# A nanobody interface with the Mu-like prophage protein gp16

Target, Mu-like prophage protein gp16 from Comamonadaceae (possibly one domain of it): MSKLARDNRNADLARIHMAKAQLGMDDATYRTVLMTQCGVSSARDLDHAGRQRMLRYLQTQGAAPAKKRPFGQPEKIEWLWKKLGEAQRIRDASPQALLAFIARVTGTGYSHARFLPVADATKVIEALKAMLNRPKADARP

Starting nanobody (VHH): QVQLQESGGGLVQPGGSLRLSCAASGSSVSNYFVGWYRQPPGKQREWVATIDLDGSTTYADSVKGRFAISRDNAKNTVYLQMNDLKPEDTAVYYCNAFYGDYQSWGQGTQVTVSS

The predicted pose of the binder on its target:
């Protein structure tokens, strides 16, 4: 029921799709491999054991291990800032303006979002969500 | 655009209290994050406290437990209640309204803590 359980499934599926692409495997071959190795016609029907079996198989065929870094707080911060710029809720969506905003919210200057402690990153994420979720009539130039 | 005017500064003895006001005009103060900053004599401006859009507050370690930031939307004003004042709290205090890259500053109010 936690986000971790859902994140693990999505991470496994992303790793499988990445491995498929690394091997240059076409869709027909991919579906055949799913059926012969895992007994399913789609990767979304794989249980945990099936996803691990598929990953091991693809690695035996020469696929490199997927990147292990999850979508983290720094990436969420940068994504939300970009969305605010695209939605015209802020006029300057540059990284420098983001760092200045972070400093005003947290009281601490950081040279990159990746250096925020978890608590500060959480506060910044909630602040950015609040800005993005406001009705357009309340947006400021 | 929001315009800010600080008030409530003055001379106070150590251990005393002051309440600073940051009156907003031109827009509702609830549309902005609002921070208090201070500039001690001969030093750089430093952050004191922030109140977020939802009313959540954050404080500098040097003022935690002594200062309280609050917002009164009906009066369109943000306050900084300063208790147990110390000589090192002597500074010009500024309020800052910000939203993303936008920001607006007040003119400042002097607080002097001296016996």
């Amino acid at each position: 029921m936690s986000k971790l359980a859902r994140d693990n499934r999505n991470a496994d599926l992303a790793r499988i799709h990445m491995a498929k692409a690394q091997l240059g495997m076409d869709d027909a071959t991919y579906r055949t491999v799913l059926m012969t190795q895992c007994g399913v016609s789609s990767a979304r029907d794989l249980d945990h054991a099936g996803r691990q079996r598929m990953l091991r198989y693809l690695q035996t065929q020469g696929a490199a291990p997927a990147k292990k870094r999850p979508f983290g707080q720094p990436e969420k911060i940068e994504w939300l800032w970009k969305k605010l710029g695209e939605a015209q809720r802020i006029r300057d969506a540059s990284p420098q303006a983001l760092l200045a905003f972070i400093a005003r919210v947290t009281g601490t200057g950081y040279s990159h979002a990746r250096f925020l402690p978890v608590a500060d990153a959480t506060k910044v994420i909630e602040a950015l969500k609040a800005m993005l979720n406001r009705p357009k009539a309340d947006a400021r130039p | 655009q929001v315009q800010l005017q600080e008030s409530g500064g003055g001379l106070v003895q150590p251990g005393g209290s002051l309440r600073l006001s940051c009156a907003a005009s031109g827009s509702s103060v609830s549309n902005y994050f609002v921070g208090w900053y201070r500039q001690p004599p001969g030093k750089q401006r430093e952050w004191v406290a922030t109140i977020d859009l939802d009313g959540s507050t954050t404080y500098a370690d040097s003022v935690k437990g002594r200062f309280a930031i609050s917002r009164d939307n009906a009066k369109n004003t943000v306050y900084l209640q300063m208790n147990d004042l110390k000589p090192e709290d002597t500074a010009v205090y500024y309020c800052n309204a910000f939203y993303g890259d936008y920001q607006s500053w007040g003119q400042g109010t002097q607080v002097t803590v001296s016996s």

The site combines a helical, partly hydrophobic surface (target Phe101, Val105, Ala127, Ala130 and Met131) with basic side chains (Arg104, Lys123 and Arg134) and neighbouring loops. All structures and outcomes here are predictions from a structural model, unverified by experiment. Numbering runs sequentially along each chain, without an antibody scheme. Every swap is in the binder, and each mutant is compared with the baseline, the best design so far.

## The loops over the helical surface

The first mutant combines p.Asn96Val and p.Tyr99Met in CDR3. Asn96 grazes target Arg104, while Tyr99 lies against target Met131 and Arg134 and hydrogen-bonds to the Met131 backbone. Predicted affinity declines sharply from the baseline, and no reliable pose emerges. Methionine lacks tyrosine's ring and hydroxyl, which may matter, although the two swaps cannot be separated.

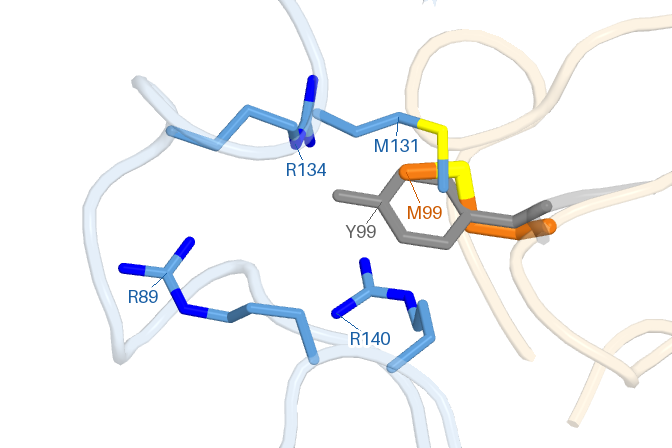
p.Tyr99Met overlaid on the baseline pose near target Arg89, Met131, Arg134 and Arg140, with the old side chain gray, the new one orange and target residues blue. Only one of the repeated predictions is pictured each time, with dashes for its possible hydrogen bonds; the text goes by what most predictions agree on, which may be fewer bonds.

The swaps p.Phe33Thr and p.Gly100Leu come next. Phe33, in CDR1, rests on target Phe101, Val105, Ala127 and Met131, and the Gly100 backbone hydrogen-bonds to target Arg104. There is reason to expect much weaker binding. The model cannot place the mutant with confidence; threonine may underfill the hydrophobic patch, or leucine may crowd CDR3.

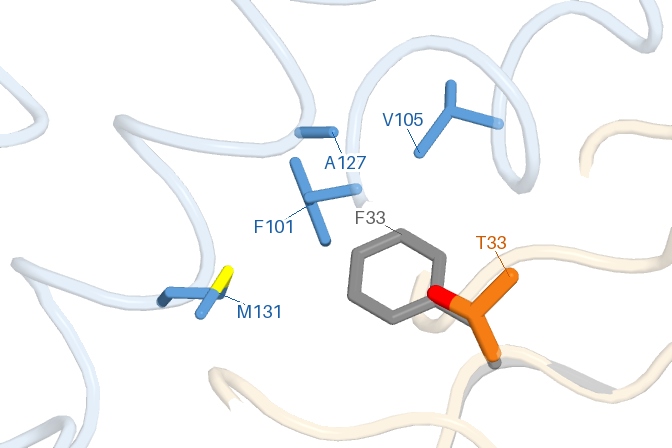
p.Phe33Thr overlaid on the baseline pose, with target Phe101, Val105, Ala127 and Met131.

Another mutant carries p.Ser27Thr, p.Leu53Gln, p.Ser56Lys and p.Asn96Tyr. Ser27 has no lasting contact, Leu53 in CDR2 covers target Ala130 and Met131, and Ser56 and Asn96 brush target Lys123 and Arg104, respectively. The predicted consequence is greatly weakened binding, with the pose unresolved. Lost hydrophobic cover and a lysine near target Lys123 are both plausible causes.

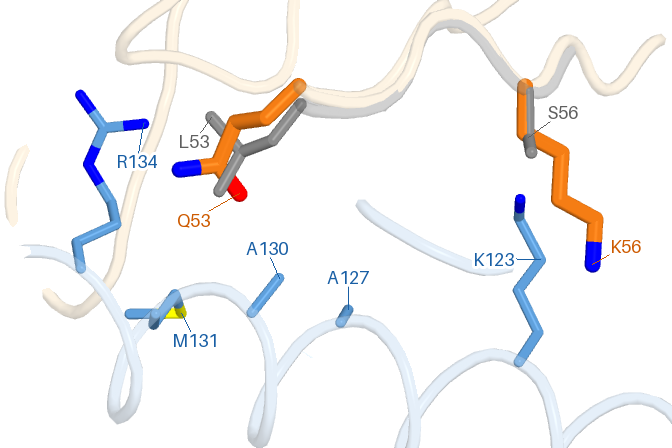
p.Leu53Gln and p.Ser56Lys overlaid on the baseline pose, with target Lys123, Ala127, Ala130, Met131 and Arg134.

The combination of p.Ser27Thr, p.Ser30Val, p.Tyr32Arg and p.Tyr99Asp alters CDR1 and CDR3. Ser27 and Tyr32 make no steady contact, Ser30 skims target Arg134, and Tyr99 engages target Met131 and Arg134. Should these swaps be made, recognition is predicted to deteriorate severely. No dependable complex is modelled. Aspartate might suit a basic neighbourhood, but it probably cannot replace the ring's packing, and Arg32 adds positive charge there.

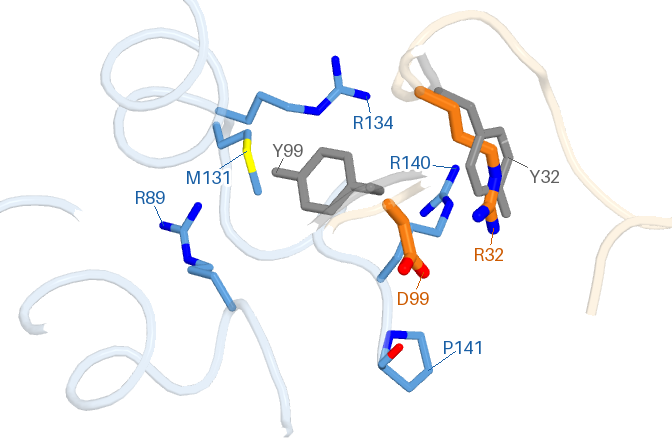
p.Tyr99Asp and p.Tyr32Arg overlaid on the baseline pose, with target Arg89, Met131, Arg134, Arg140 and Pro141.

With p.Leu53Glu and p.Tyr102Lys, the residues replaced are the leucine over target Ala130 and Met131 and a tyrosine that just reaches target Pro141. Computed affinity falls far below the baseline, and the placement is uncertain. Burying a carboxylate against nonpolar side chains is costly, so Glu53 is a reasonable suspect, though Lys102 may contribute.

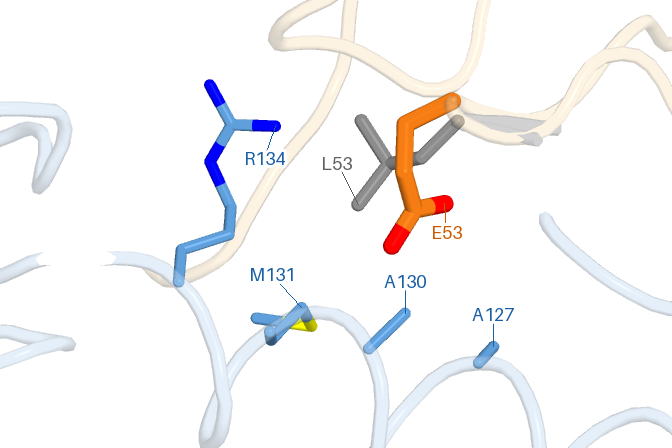
p.Leu53Glu overlaid on the baseline pose, with target Ala127, Ala130, Met131 and Arg134.

## The contacts with the target's basic residues

The pair p.Gly100Ile and p.Gln103Trp changes two neighbours of target Arg104: Gly100 bonds to it through the backbone, and Gln103 leans against it. Binding can be expected to become far weaker. No convincing pose remains, perhaps because the added bulk distorts CDR3 or because the loop needs glycine's flexibility.

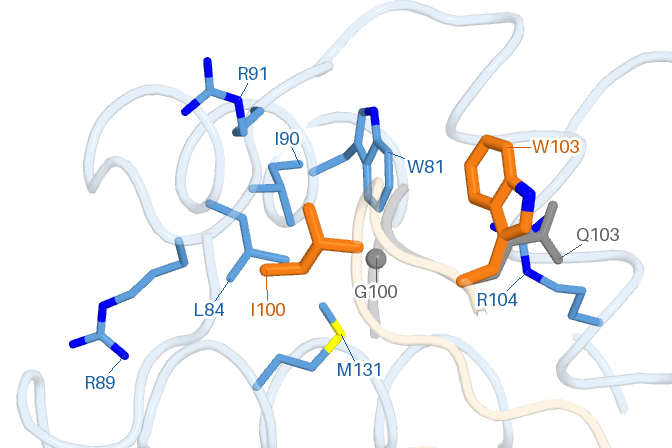
p.Gly100Ile and p.Gln103Trp overlaid on the baseline pose, with target Trp81, Arg89, Ile90, Arg104 and Met131 among the residues drawn.

A further mutant joins p.Ser27Asn, p.Phe33Arg, p.Thr58Trp and p.Tyr99Lys. Ser27 is free of stable contacts, Phe33 occupies the hydrophobic patch, Thr58 hydrogen-bonds to target Lys123, and Tyr99 meets target Met131 and Arg134. The modelled consequence is a large loss of binding, without a trustworthy pose. Trading two rings for cations plausibly both sacrifices packing and repels the target's arginines.

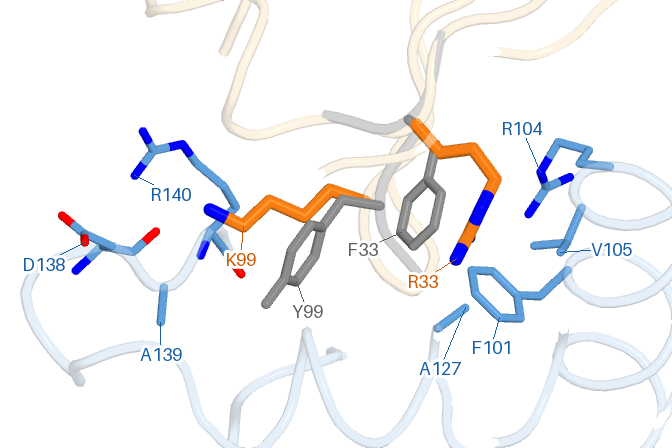
p.Phe33Arg and p.Tyr99Lys overlaid on the baseline pose, with target Phe101, Arg104, Val105, Ala127 and Arg140 among the residues drawn.

The swaps p.Asp52Gln and p.Tyr99Trp replace a CDR2 salt bridge to target Lys123 and the tyrosine on target Met131 and Arg134. With both made, recognition is predicted to improve greatly, and this mutant becomes the baseline. Trp99 still packs against those two residues, reaches target Pro141 and hydrogen-bonds to the backbone of target Arg89 instead of Met131. Gln52 only brushes target Val105, Lys123 and Ala127. Elsewhere, binder Asn31 gains contact with Pro141, and binder Thr58 exchanges its hydrogen bond to Lys123 for packing. The broad indole, linking separate target segments, is the likelier source of the gain, but neither swap is tested alone.

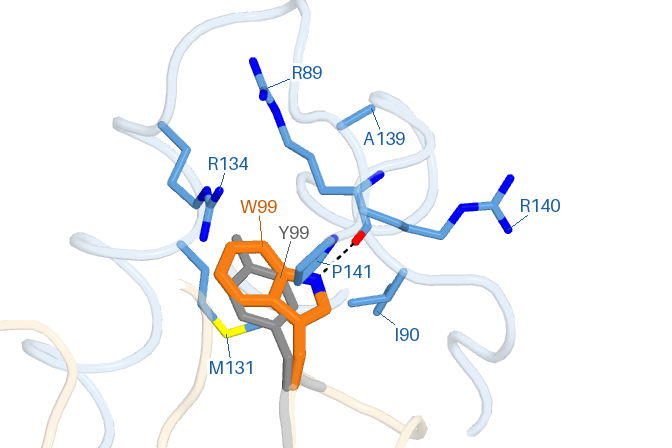
p.Tyr99Trp with target Arg89, Ile90, Met131, Arg134, Ala139, Arg140 and Pro141.

Next come p.Asn31Asp, p.Asp54Gly, p.Ser56Gly and p.Gln103Asp. Asn31 hydrogen-bonds to target Arg134 and touches Pro141, Gln103 rests on target Arg104, and Asp54 and Ser56 have no persistent partners. Predicted affinity improves over the baseline, and all four swaps are carried forward. Asp31 forms salt bridges with target Arg134 and Lys136, Asp103 forms one with Arg104, and both retain their packing. The glycines make no steady contact. Charge complementarity is the natural inference, although altered CDR2 flexibility could also contribute.

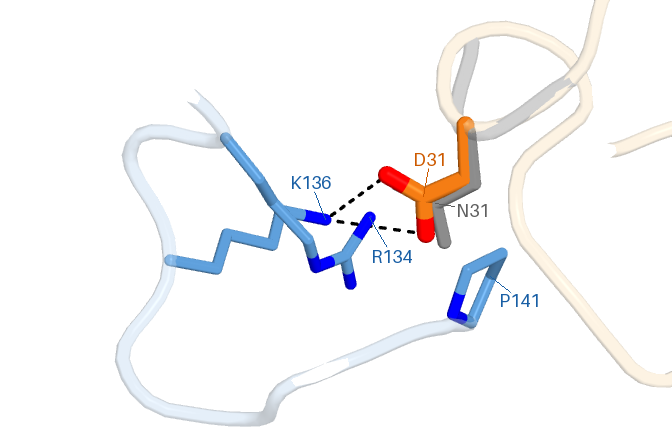
p.Asn31Asp with target Arg134, Lys136 and Pro141.

The reversions p.Asp31Asn and p.Trp99Tyr act on the aspartate paired with target Arg134 and Lys136 and on the indole that contacts target Arg89, Met131, Arg134, Arg140 and Pro141. There is reason to expect far weaker binding, and the model settles on no pose. Losing charge and ring area together may explain this. However, the starting design docks with both Asn31 and Tyr99, so their effect seems to depend on the other residues present.

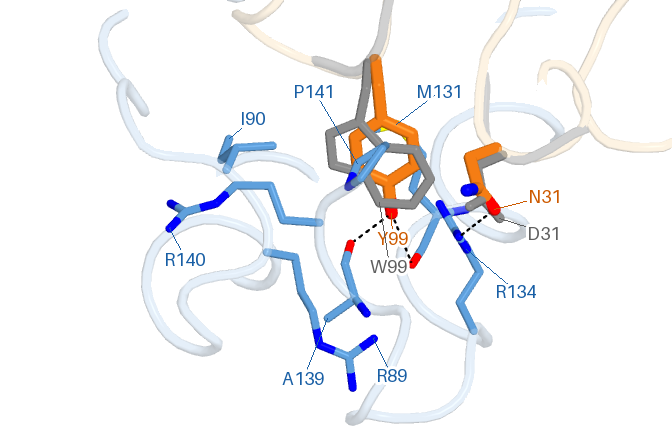
p.Trp99Tyr and p.Asp31Asn with target Arg89, Met131, Arg134, Arg140 and Pro141 among the residues drawn.

In the mutant with p.Gly100Pro and p.Asp103Ala, the old glycine lightly touches target Trp81, Ile90, Phe101, Arg104 and Met131, and the old aspartate pairs with Arg104. The predicted consequence is much weaker binding, with no secure placement. Alanine cannot form the salt bridge, and proline may constrain the loop unfavourably.

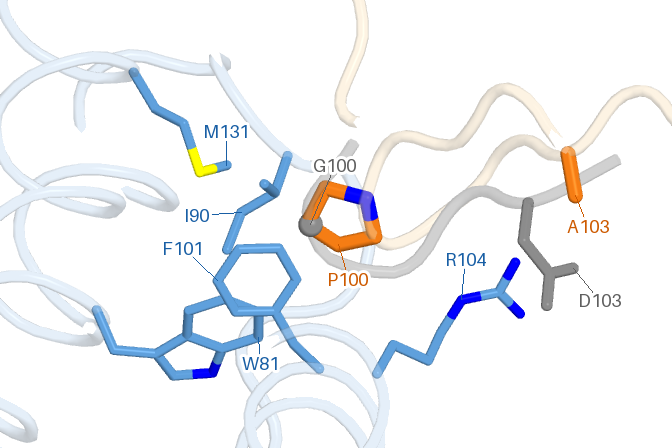
p.Gly100Pro and p.Asp103Ala with target Trp81, Ile90, Phe101, Arg104 and Met131.

The following mutant combines p.Asp31Asn, p.Gln52Ser, p.Trp99Leu and p.Gly100Pro. Asp31 and Trp99 hold the region around target Arg134, Gln52 grazes the helical surface near target Lys123, and Gly100 sits loosely by target Trp81. Should these swaps be made, recognition is expected to deteriorate sharply. A pose is obtained, in which Asn31 makes only a backbone hydrogen bond to Arg134, Leu99 scarcely reaches that arginine, and Ser52 remains marginal. Pro100 packs against target Trp81, Ile90, Phe101 and Met131, so a side chain can fit here. Binder Phe33 and Thr58 gain contacts with target Val105, and binder Asn96 with Arg104, but binder Phe98 loses target Phe101 and Val105, and binder Tyr32 loses Pro141. The new contacts apparently cannot offset the lost salt bridges and aromatic packing.

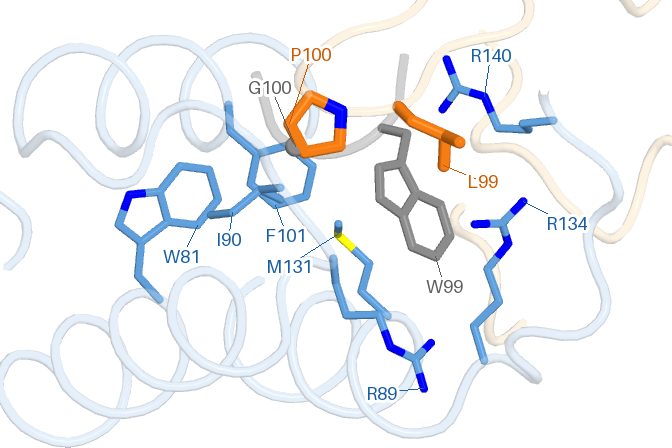
p.Trp99Leu and p.Gly100Pro with target Trp81, Arg89, Ile90, Phe101, Met131, Arg134 and Arg140.

## CDR1 and the aromatic contacts

The swaps p.Val29Ile and p.Tyr32Phe are conservative. Val29 has no regular target contact, and Tyr32 lies against target Pro141. Computed affinity rises above the baseline, and both are retained. Phe32 keeps the proline contact, Ile29 gains no partner, and binder Thr58 no longer packs against target Lys123. These contacts do not explain the improvement.

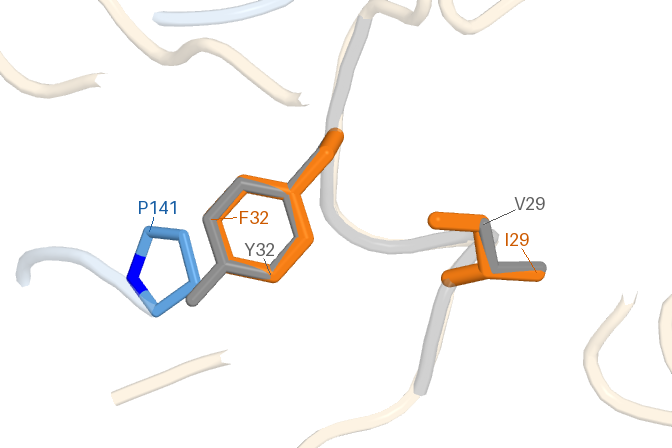
p.Tyr32Phe and p.Val29Ile with target Pro141.

The pair p.Asp31Ser and p.Phe32Tyr changes two residues that touch target Pro141, of which Asp31 also pairs with target Arg134 and Lys136. Binding is expected to be much weaker. Both new residues still meet Pro141, but the salt bridges disappear. Because an earlier baseline accommodates Tyr32, the missing charge is the more probable cause.

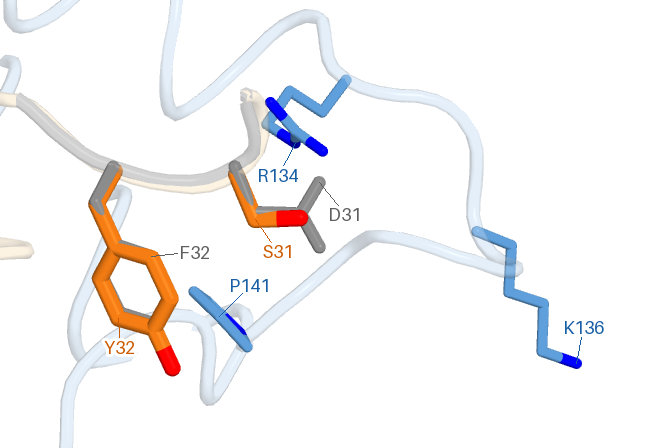
p.Asp31Ser and p.Phe32Tyr with target Arg134, Lys136 and Pro141.

The swaps p.Phe33Leu and p.Phe98Tyr alter two rings that share target Phe101. Phe33 also contacts target Ala127 and Met131, and Phe98 contacts target Arg104 and Val105. The predicted consequence is severely weakened binding, with no reliable pose. Leucine may leave a gap, or the added hydroxyl may be buried without a partner.

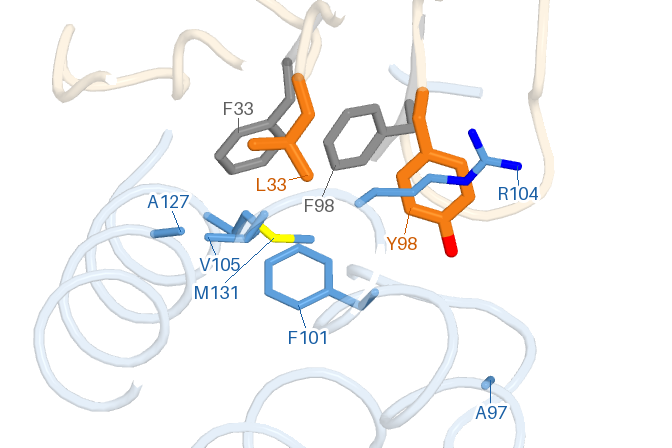
p.Phe98Tyr and p.Phe33Leu with target Ala97, Phe101, Arg104, Val105, Ala127 and Met131.

## The interface as a whole

The best design carries p.Val29Ile, p.Asn31Asp, p.Tyr32Phe, p.Asp52Gln, p.Asp54Gly, p.Ser56Gly, p.Tyr99Trp and p.Gln103Asp. It is predicted to bind far better than the starting nanobody, and its interface is modelled with confidence.

Its sequence is: QVQLQESGGGLVQPGGSLRLSCAASGSSISDFFVGWYRQPPGKQREWVATIQLGGGTTYADSVKGRFAISRDNAKNTVYLQMNDLKPEDTAVYYCNAFWGDYDSWGQGTQVTVSS

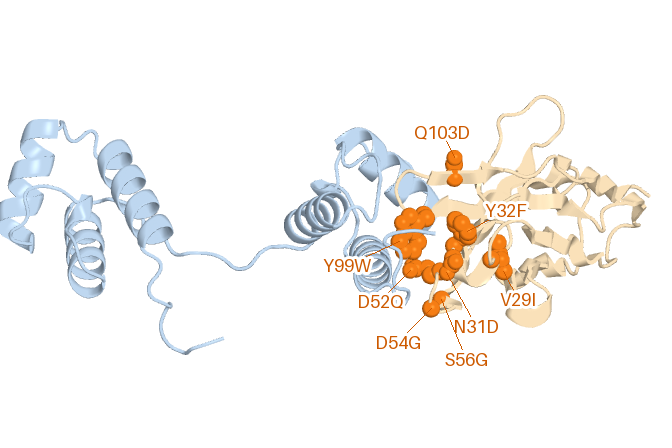
The final complex, with the target pale blue, the binder pale orange and side chains that differ from the start shown as orange spheres.

The predictions favor a hydrophobic centre with acidic edges, although swaps made in groups leave individual contributions uncertain. In the centre, they favor binder Phe33 and Phe98 against target Phe101, Leu53 over target Ala130, and Trp99 spanning target Arg89, Met131, Arg134, Arg140 and Pro141. At the edges, they favor Asp31 facing target Arg134 and Lys136, Asp103 facing target Arg104, and Phe32 on Pro141.

Binder Gln52 hydrogen-bonds to the target Lys123 backbone in this design, so a salt bridge there appears dispensable. Binder Trp47 contacts target Thr106 and Gly107, Thr50 the Arg104 backbone, and Asp101 target Arg91 and Asp92, but these three positions are never varied.

The changes to avoid, on these predictions, are smaller or charged side chains at binder positions 33 and 99, polar ones at 53, replacement of Gly100, loss of either edge aspartate, and added positive charge near the target's arginines and lysines.